Interviewer: An isoleucine on one of the target's helices is ringed by side chains from the starting binder. The target is an anti-sigma factor antagonist from Pseudonocardia: MGETVQPGPGVAGASASEFLDTTISRPEPATVLLSVRGEIDTLTAPAFTAATDELLAAPGETLVVDLSEVRFLASSGLAVLISAAHRAEERGLRLRLVVPTRAVRRPIEITGTGQLFDLHGDVAAATGGRD

The binder is an 88-residue minibinder that starts as: MDEEELREELDFLLAFLEDIEEYVYKIAKKYGDKGVEILSKILAYIDEAFPKIAEIFENPKDPDEASKKIEEIEKIIRKIIRLILKII

Co-folded model of the target and the binder:
Amino acid sequence: MGETVQPGPGVAGASASEFLDTTISRPEPATVLLSVRGEIDTLTAPAFTAATDELLAAPGETLVVDLSEVRFLASSGLAVLISAAHRAEERGLRLRLVVPTRAVRRPIEITGTGQLFDLHGDVAAATGGRD
Amino acid sequence: MDEEELREELDFLLAFLEDIEEYVYKIAKKYGDKGVEILSKILAYIDEAFPKIAEIFENPKDPDEASKKIEEIEKIIRKIIRLILKII
Repeated sequence: MGETVQPGPGVAGASASEFLDTTISRPEPATVLLSVRGEIDTLTAPAFTAATDELLAAPGETLVVDLSEVRFLASSGLAVLISAAHRAEERGLRLRLVVPTRAVRRPIEITGTGQLFDLHGDVAAATGGRD
Repeated sequence: MDEEELREELDFLLAFLEDIEEYVYKIAKKYGDKGVEILSKILAYIDEAFPKIAEIFENPKDPDEASKKIEEIEKIIRKIIRLILKII
């Protein structure tokens, strides 16, 4: 090659962590919470898949994905959530989503996929043991 | 809907469709042989949806007309999503 090319800043060589943060925690012994911040789209979907894989592999009776700090949820991210919902159903669980903002409720509404999830307006409601 | 809500909705629809298009090309690279017919339908729906968005941007005169066109775009998106889910 005639030129030295470093990985591009923030675009071509960017890791998904620059655009998506995920954290798994246990607010209660039987509850596993995946907290997500940033944008879930085609670029970040692999990282989001890895996070939902970790959530679903964790032992627990309540599985929650908190999308309250997600600024954009694209169809690629919905595909990951739908797959996660089906895998939760295989364990006899209904995947709970925290969807307080239009940014995350709108994609679910527009695609007609809301019945796949147990939708909540905040983390407290999603982790409070409601049916 | 007011003008700010319309602008936000259009911005969302553009971003959502742009991601769908990017995602479909990624899927096509992985599943092209098995899903050529389904992929072709998805791309045709994308081609149908983008001009409708552009039309709203160019003629935002009638809120009822804009809302109806947004509903048409939403129906197209649902068809696209259904097709995507068939191949993944």

How do they meet?

Designer: That residue is the target's Ile110. The binder's first and third helices cover it and reach across to the target helix beginning at Ser75. Every structure and outcome here is computed, so binding is predicted, never measured.

Interviewer: What does Glu74→Phe + Arg78→Lys do, in the binder's third helix?

Designer: It is predicted to be deleterious. Phe74 rests against the target's Arg106 but cannot keep glutamate's salt bridge, and Lys78 lacks arginine's hydrogen bond to the Ile110 backbone. Either swap could be responsible.

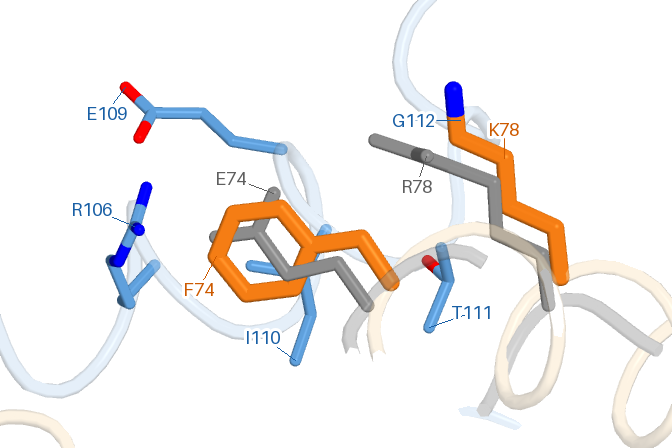
Glu74→Phe + Arg78→Lys near the target's Arg106 and Ile110, with old side chains gray, new ones orange and target residues blue. In every panel, a dashed line is a polar contact in that particular model; the discussion ignores those that don't recur across predictions.

Interviewer: And Ile88→Gly, at the binder's tip?

Designer: That is predicted to be deleterious too. Glycine has no side chain to cover the target's Ala79, and the binder's Arg78 also loses hold of Ile110. The terminal isoleucine may help seat the third helix.

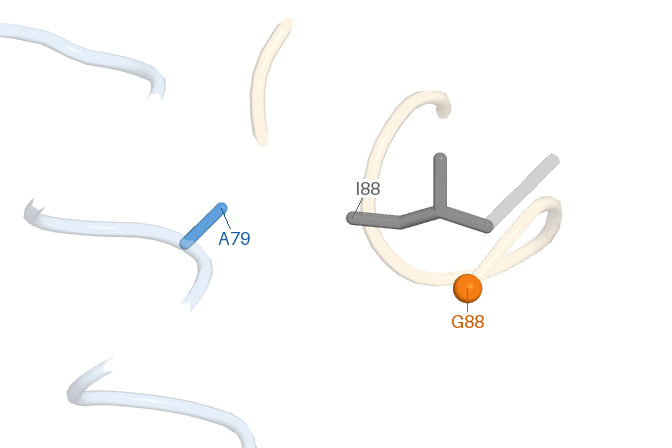
Ile88→Gly beside the target's Ala79.

Interviewer: What about Glu74→Ile?

Designer: The prediction is beneficial, and this becomes the baseline. Ile74 gives up the salt bridge to the target's Arg106 but stays against Ile110, while the binder's Phe16 gains the target's Leu78. An aliphatic neighbor probably suits Ile110 better than a charged one.

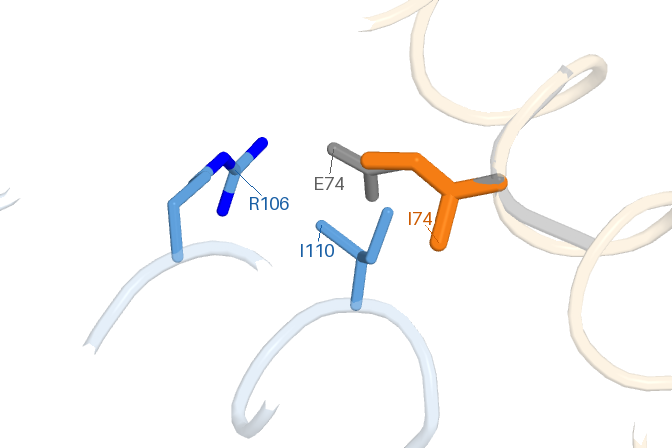
Glu74→Ile with the target's Arg106 and Ile110.

Interviewer: From there, Phe12→Tyr + Arg78→Lys?

Designer: The pair comes out strongly deleterious. Tyr12, in the first helix, keeps phenylalanine's partners, but Lys78 loses backbone hydrogen bonds to the target's Glu109 and Ile110. The binder's Phe16 also leaves the target's Leu78 and Ile110. I can't divide the blame.

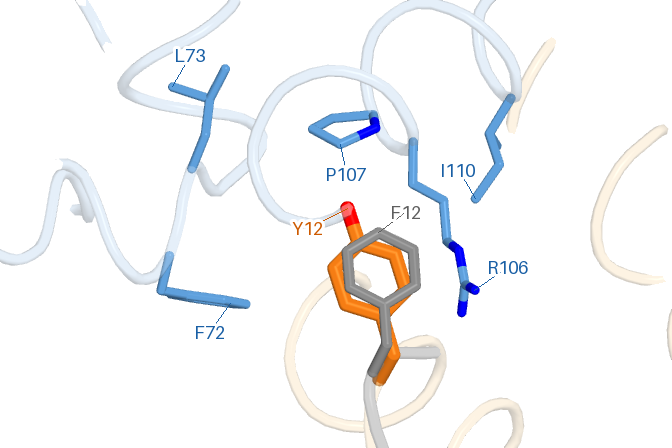
Phe12→Tyr among the target's Phe72, Arg106, Pro107 and Ile110.

Interviewer: How does Tyr23→Gln + Ile74→Phe fare?

Designer: It is predicted to be deleterious by a wide margin. Gln23 hydrogen-bonds to the target's Ser75 but abandons Ala79, which the ring covered. Phe74 touches Arg106 as well as Ile110. Losing one ring or fitting in the other might be the cost.

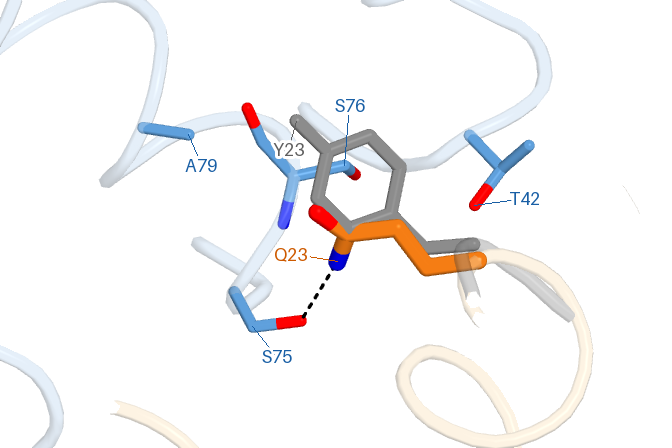
Tyr23→Gln near the target's Ser75, Ser76 and Ala79.

Interviewer: And Phe16→Arg + Arg78→Lys + Leu85→Val?

Designer: Strongly deleterious in the prediction, with no reliable placement of the binder. In the baseline, Phe16 lies centrally among the target's Leu78, Pro107 and Ile110, while Leu85 meets Ile82. Charge in that greasy patch may hurt here, but no swap is isolated.

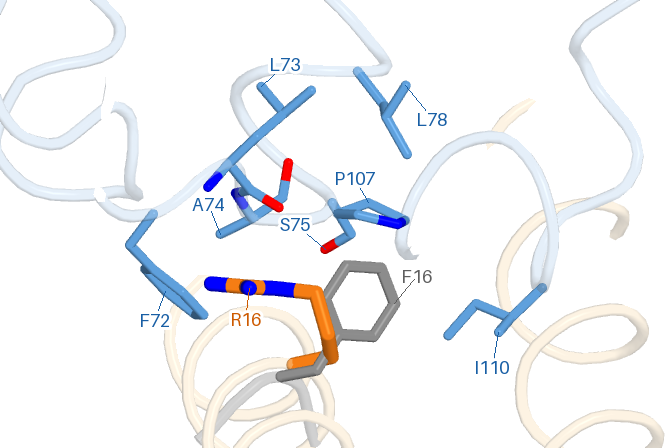
Phe16→Arg laid onto the baseline pose, near the target's Leu78, Pro107 and Ile110.

Interviewer: What happens with Ile81→Trp?

Designer: It is predicted to be neutral. Isoleucine touches only the target's Thr111, whereas the larger indole also reaches Leu78, Ala79 and Ile82 and hydrogen-bonds to Ser75. The binder's Phe16 loses the target's Leu78, perhaps offsetting that gain. The baseline stays.

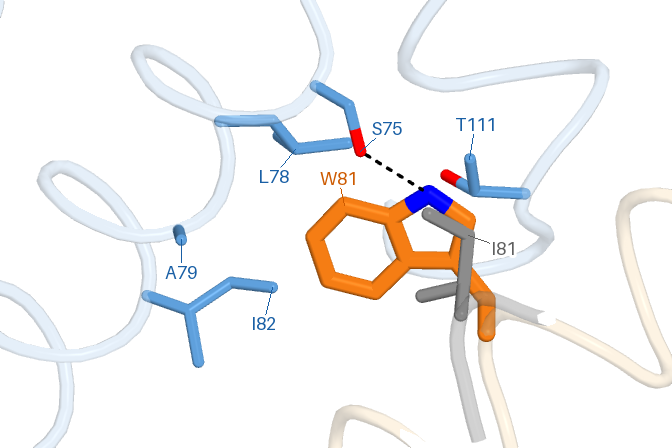
Ile81→Trp among the target's Ser75, Leu78, Ile82 and Thr111.

Interviewer: And Ser67→Glu + Ile81→Trp?

Designer: Again the prediction is neutral. Trp81 makes the same contacts, and binder position 67 has no lasting contact with the target as either serine or glutamate.

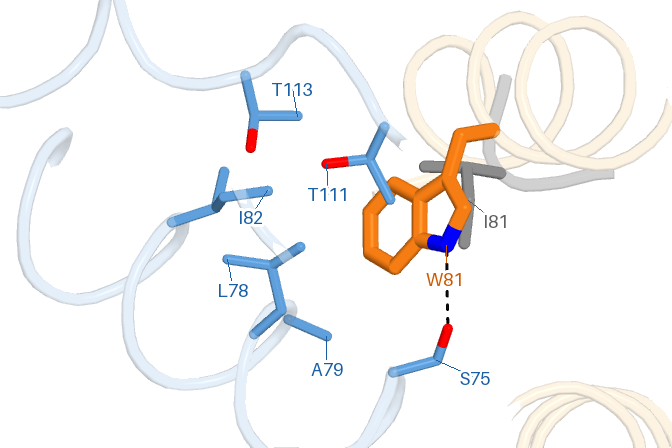
Ile81→Trp with the target's Leu78, Ile82, Thr111 and Thr113.

Interviewer: What of Phe12→Ser + Glu22→Gln + Leu85→Tyr?

Designer: That is predicted to be severely deleterious, leaving no trustworthy pose. Serine is too small to replace a ring spanning the target's Phe72, Arg106, Pro107 and Ile110. That may matter, though the swaps beside its Thr42 and Ile82 could contribute.

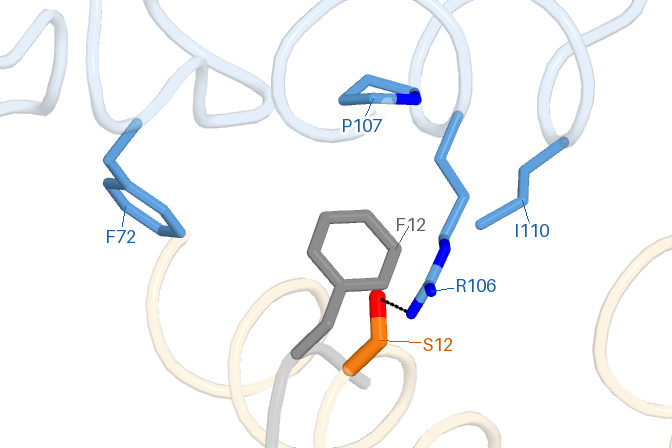
Phe12→Ser near the target's Phe72, Pro107 and Ile110.

Interviewer: Tyr23→Phe?

Designer: This one is expected to be neutral and isn't kept. The ring still lies on the target's Ser76 and Ala79, so the hydroxyl seems dispensable.

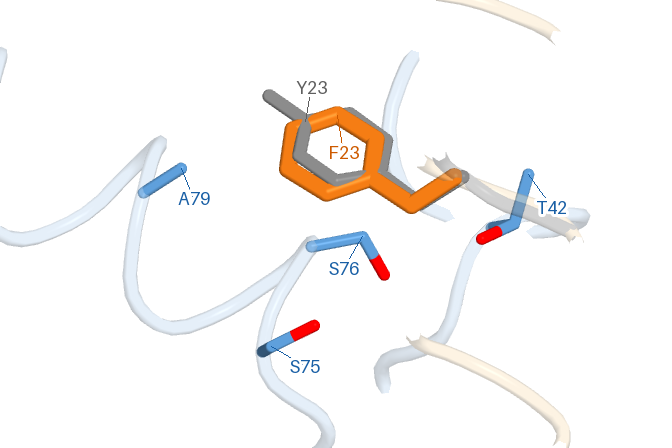
Tyr23→Phe over the target's Ser76 and Ala79.

Interviewer: How about Glu9→Gln + Ile20→Trp + Ile77→Lys?

Designer: The design is predicted to be heavily deleterious, and its docking is uncertain. It removes the charge pairing with the target's Arg102 and Arg106, adds bulk beside Ser75, and puts lysine where isoleucine met Ile110. Any of these could be costly.

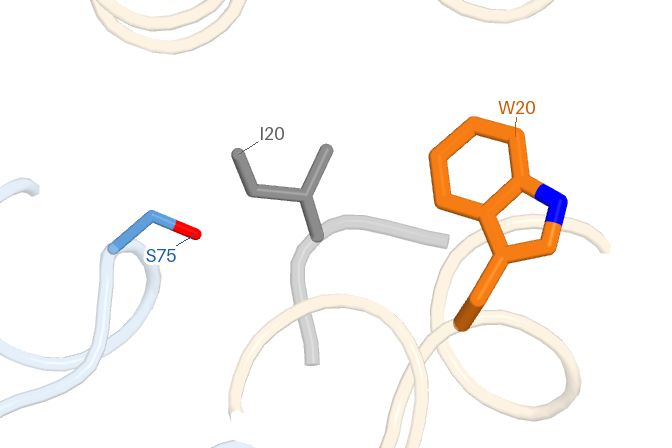
Ile20→Trp laid onto the baseline pose beside the target's Ser75.

Interviewer: And Glu9→Ile + Phe16→Leu + Asp19→Arg?

Designer: Also strongly deleterious, with no dependable pose predicted. The binder gives up Glu9's charge and its central ring, and a long cation replaces the aspartate that hydrogen-bonds to the target's Thr42 and Ser76. Their separate effects are unknown.

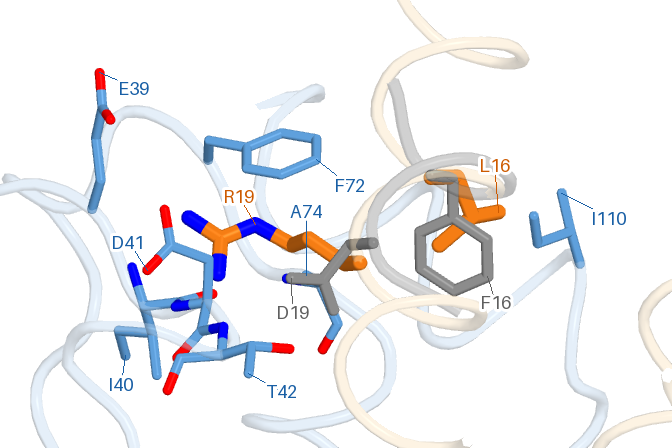
Phe16→Leu + Asp19→Arg laid onto the baseline pose, near the target's Asp41, Thr42, Ala74 and Ile110.

Interviewer: What does Arg78→Lys + Ile81→Trp give?

Designer: It is predicted to be strongly beneficial, and both swaps enter the baseline. Trp81 lies against the target's Ser75, Leu78, Ile82, Thr111 and now Thr113. Lys78 drops arginine's backbone hydrogen bonds and touches only Ile110, while the binder's Phe16 withdraws from Leu78, Ile110 and Thr111. Since tryptophan alone is neutral, the slimmer lysine may let it settle differently.

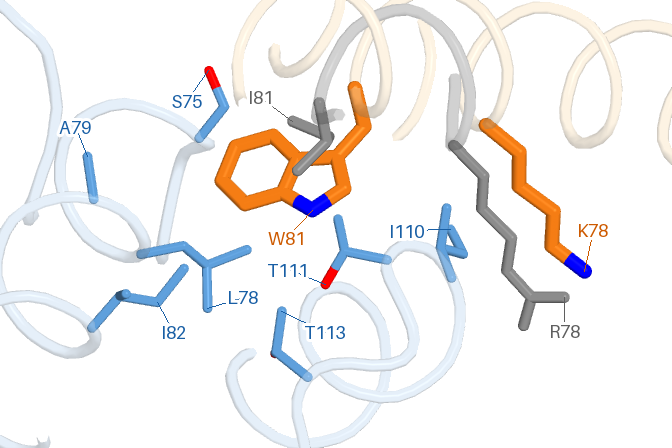
Arg78→Lys + Ile81→Trp against the target's Leu78, Ile82, Ile110, Thr111 and Thr113.

Interviewer: What about Phe16→Arg on this baseline?

Designer: The predicted effect is neutral, so phenylalanine stays. Arginine trades contact with the target's Ala74 and Ser75 for Ile110, keeps Pro107 and hydrogen-bonds to the Leu73 backbone. With Trp81 covering the hydrophobic patch, binder position 16 may have become more forgiving.

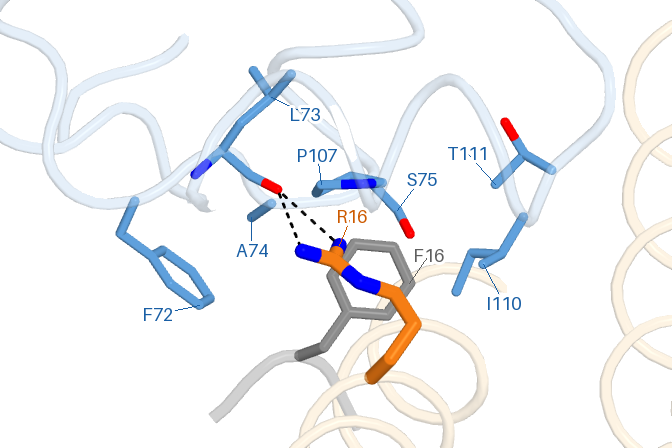
Phe16→Arg near the target's Leu73, Pro107 and Ile110.

Interviewer: And Asp19→Ala + Ile77→Leu?

Designer: They are predicted to be sharply deleterious, and the binder finds no convincing position. Alanine ends a possible repulsion from the target's Asp41 but cannot make aspartate's hydrogen bonds to Thr42 and Ser76. Leucine changes the shape offered to Ile110, so the cause remains open.

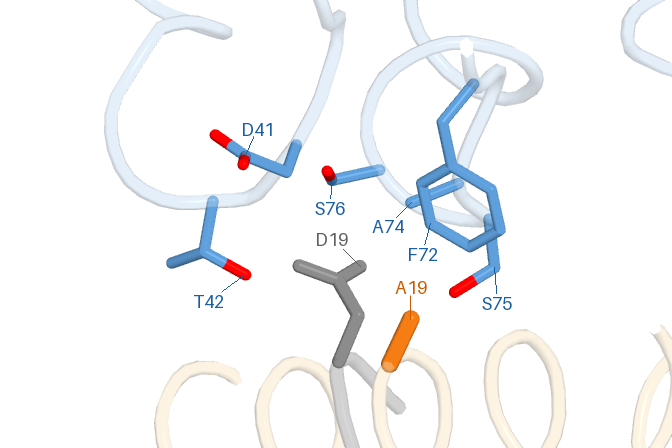
Asp19→Ala near the target's Asp41, Thr42 and Ser76.

Interviewer: How does Phe12→Tyr + Tyr23→Phe + Leu85→Val do?

Designer: The trio is predicted to be beneficial and is carried forward. Tyr12 keeps the target's Arg106 and Ile110 but leaves Phe72 and Pro107. Phe23 extends from Ser76 to Ser75 and Ala79, and Val85 sits against Ile82, which leucine only grazed. The binder's Phe16 regains Ile110 and Thr111. This suggests a shifted fit, with no single swap earning the credit.

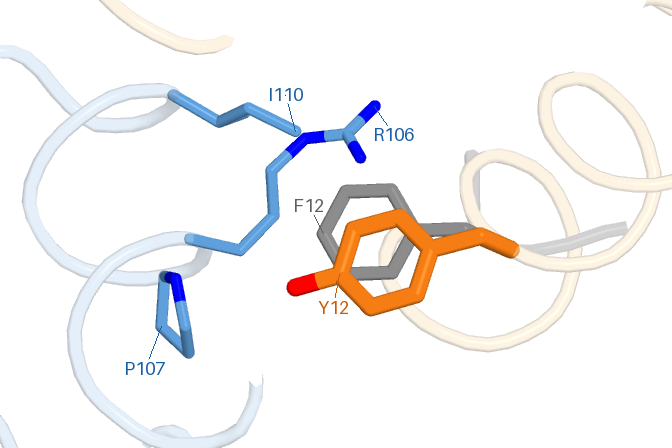
Phe12→Tyr near the target's Arg106, Pro107 and Ile110, with the old binder laid onto the new pose.

Interviewer: And Asp19→Asn?

Designer: It is predicted to be strongly deleterious. The contacts don't explain it: both residues touch the target's Ala74 and hydrogen-bond to Ser75's side chain and backbone. I infer that charge matters, since Ser75 starts a helix, where exposed backbone amides favor an anion. That also fits the designs with alanine and arginine here.

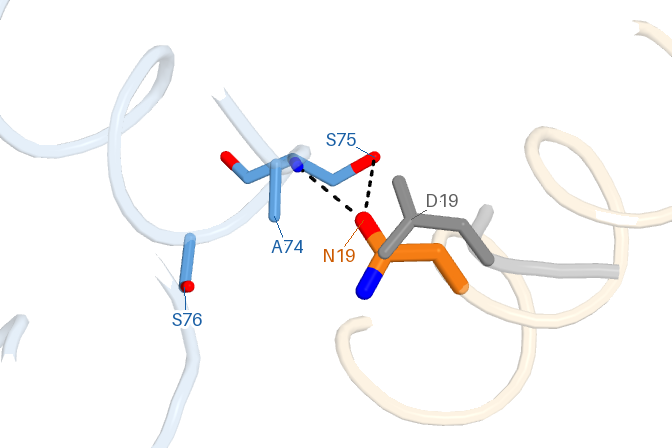
Asp19→Asn beside the target's Ala74, Ser75 and Ser76.

Interviewer: Which design is best overall?

Designer: The one carrying Phe12→Tyr + Tyr23→Phe + Glu74→Ile + Arg78→Lys + Ile81→Trp + Leu85→Val. Its modelled interface is confident, and it is predicted to bind far better than the start: MDEEELREELDYLLAFLEDIEEFVYKIAKKYGDKGVEILSKILAYIDEAFPKIAEIFENPKDPDEASKKIEEIIKIIKKIWRLIVKII

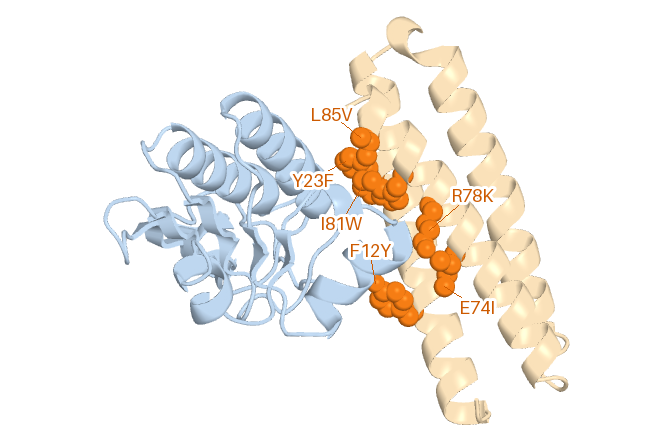
The whole final complex, with the target pale blue, the binder pale orange and side chains that differ from the start as orange spheres.

Interviewer: So what does this target want from a binder?

Designer: The predictions favor hydrophobic cover around the target's Ile110 and Thr111, supplied by isoleucines at binder positions 74 and 77 and rings at 12 and 16, though 16 tolerates arginine in one setting. They favor Trp81, paired with Lys78, across the target's Leu78, Ile82 and Thr113. A ring at binder position 23 and aliphatic side chains at 85 and 88 cover the target's Ala79 and Ile82.

The clearest polar preference is the binder's Asp19 at the start of the target's Ser75 helix. Its Glu9 also keeps a salt bridge to Arg106, though that is never tested alone. The predictions argue against neutralizing binder position 19 or stripping the side chain from 88 and, less certainly, against phenylalanine at 74 or serine at 12.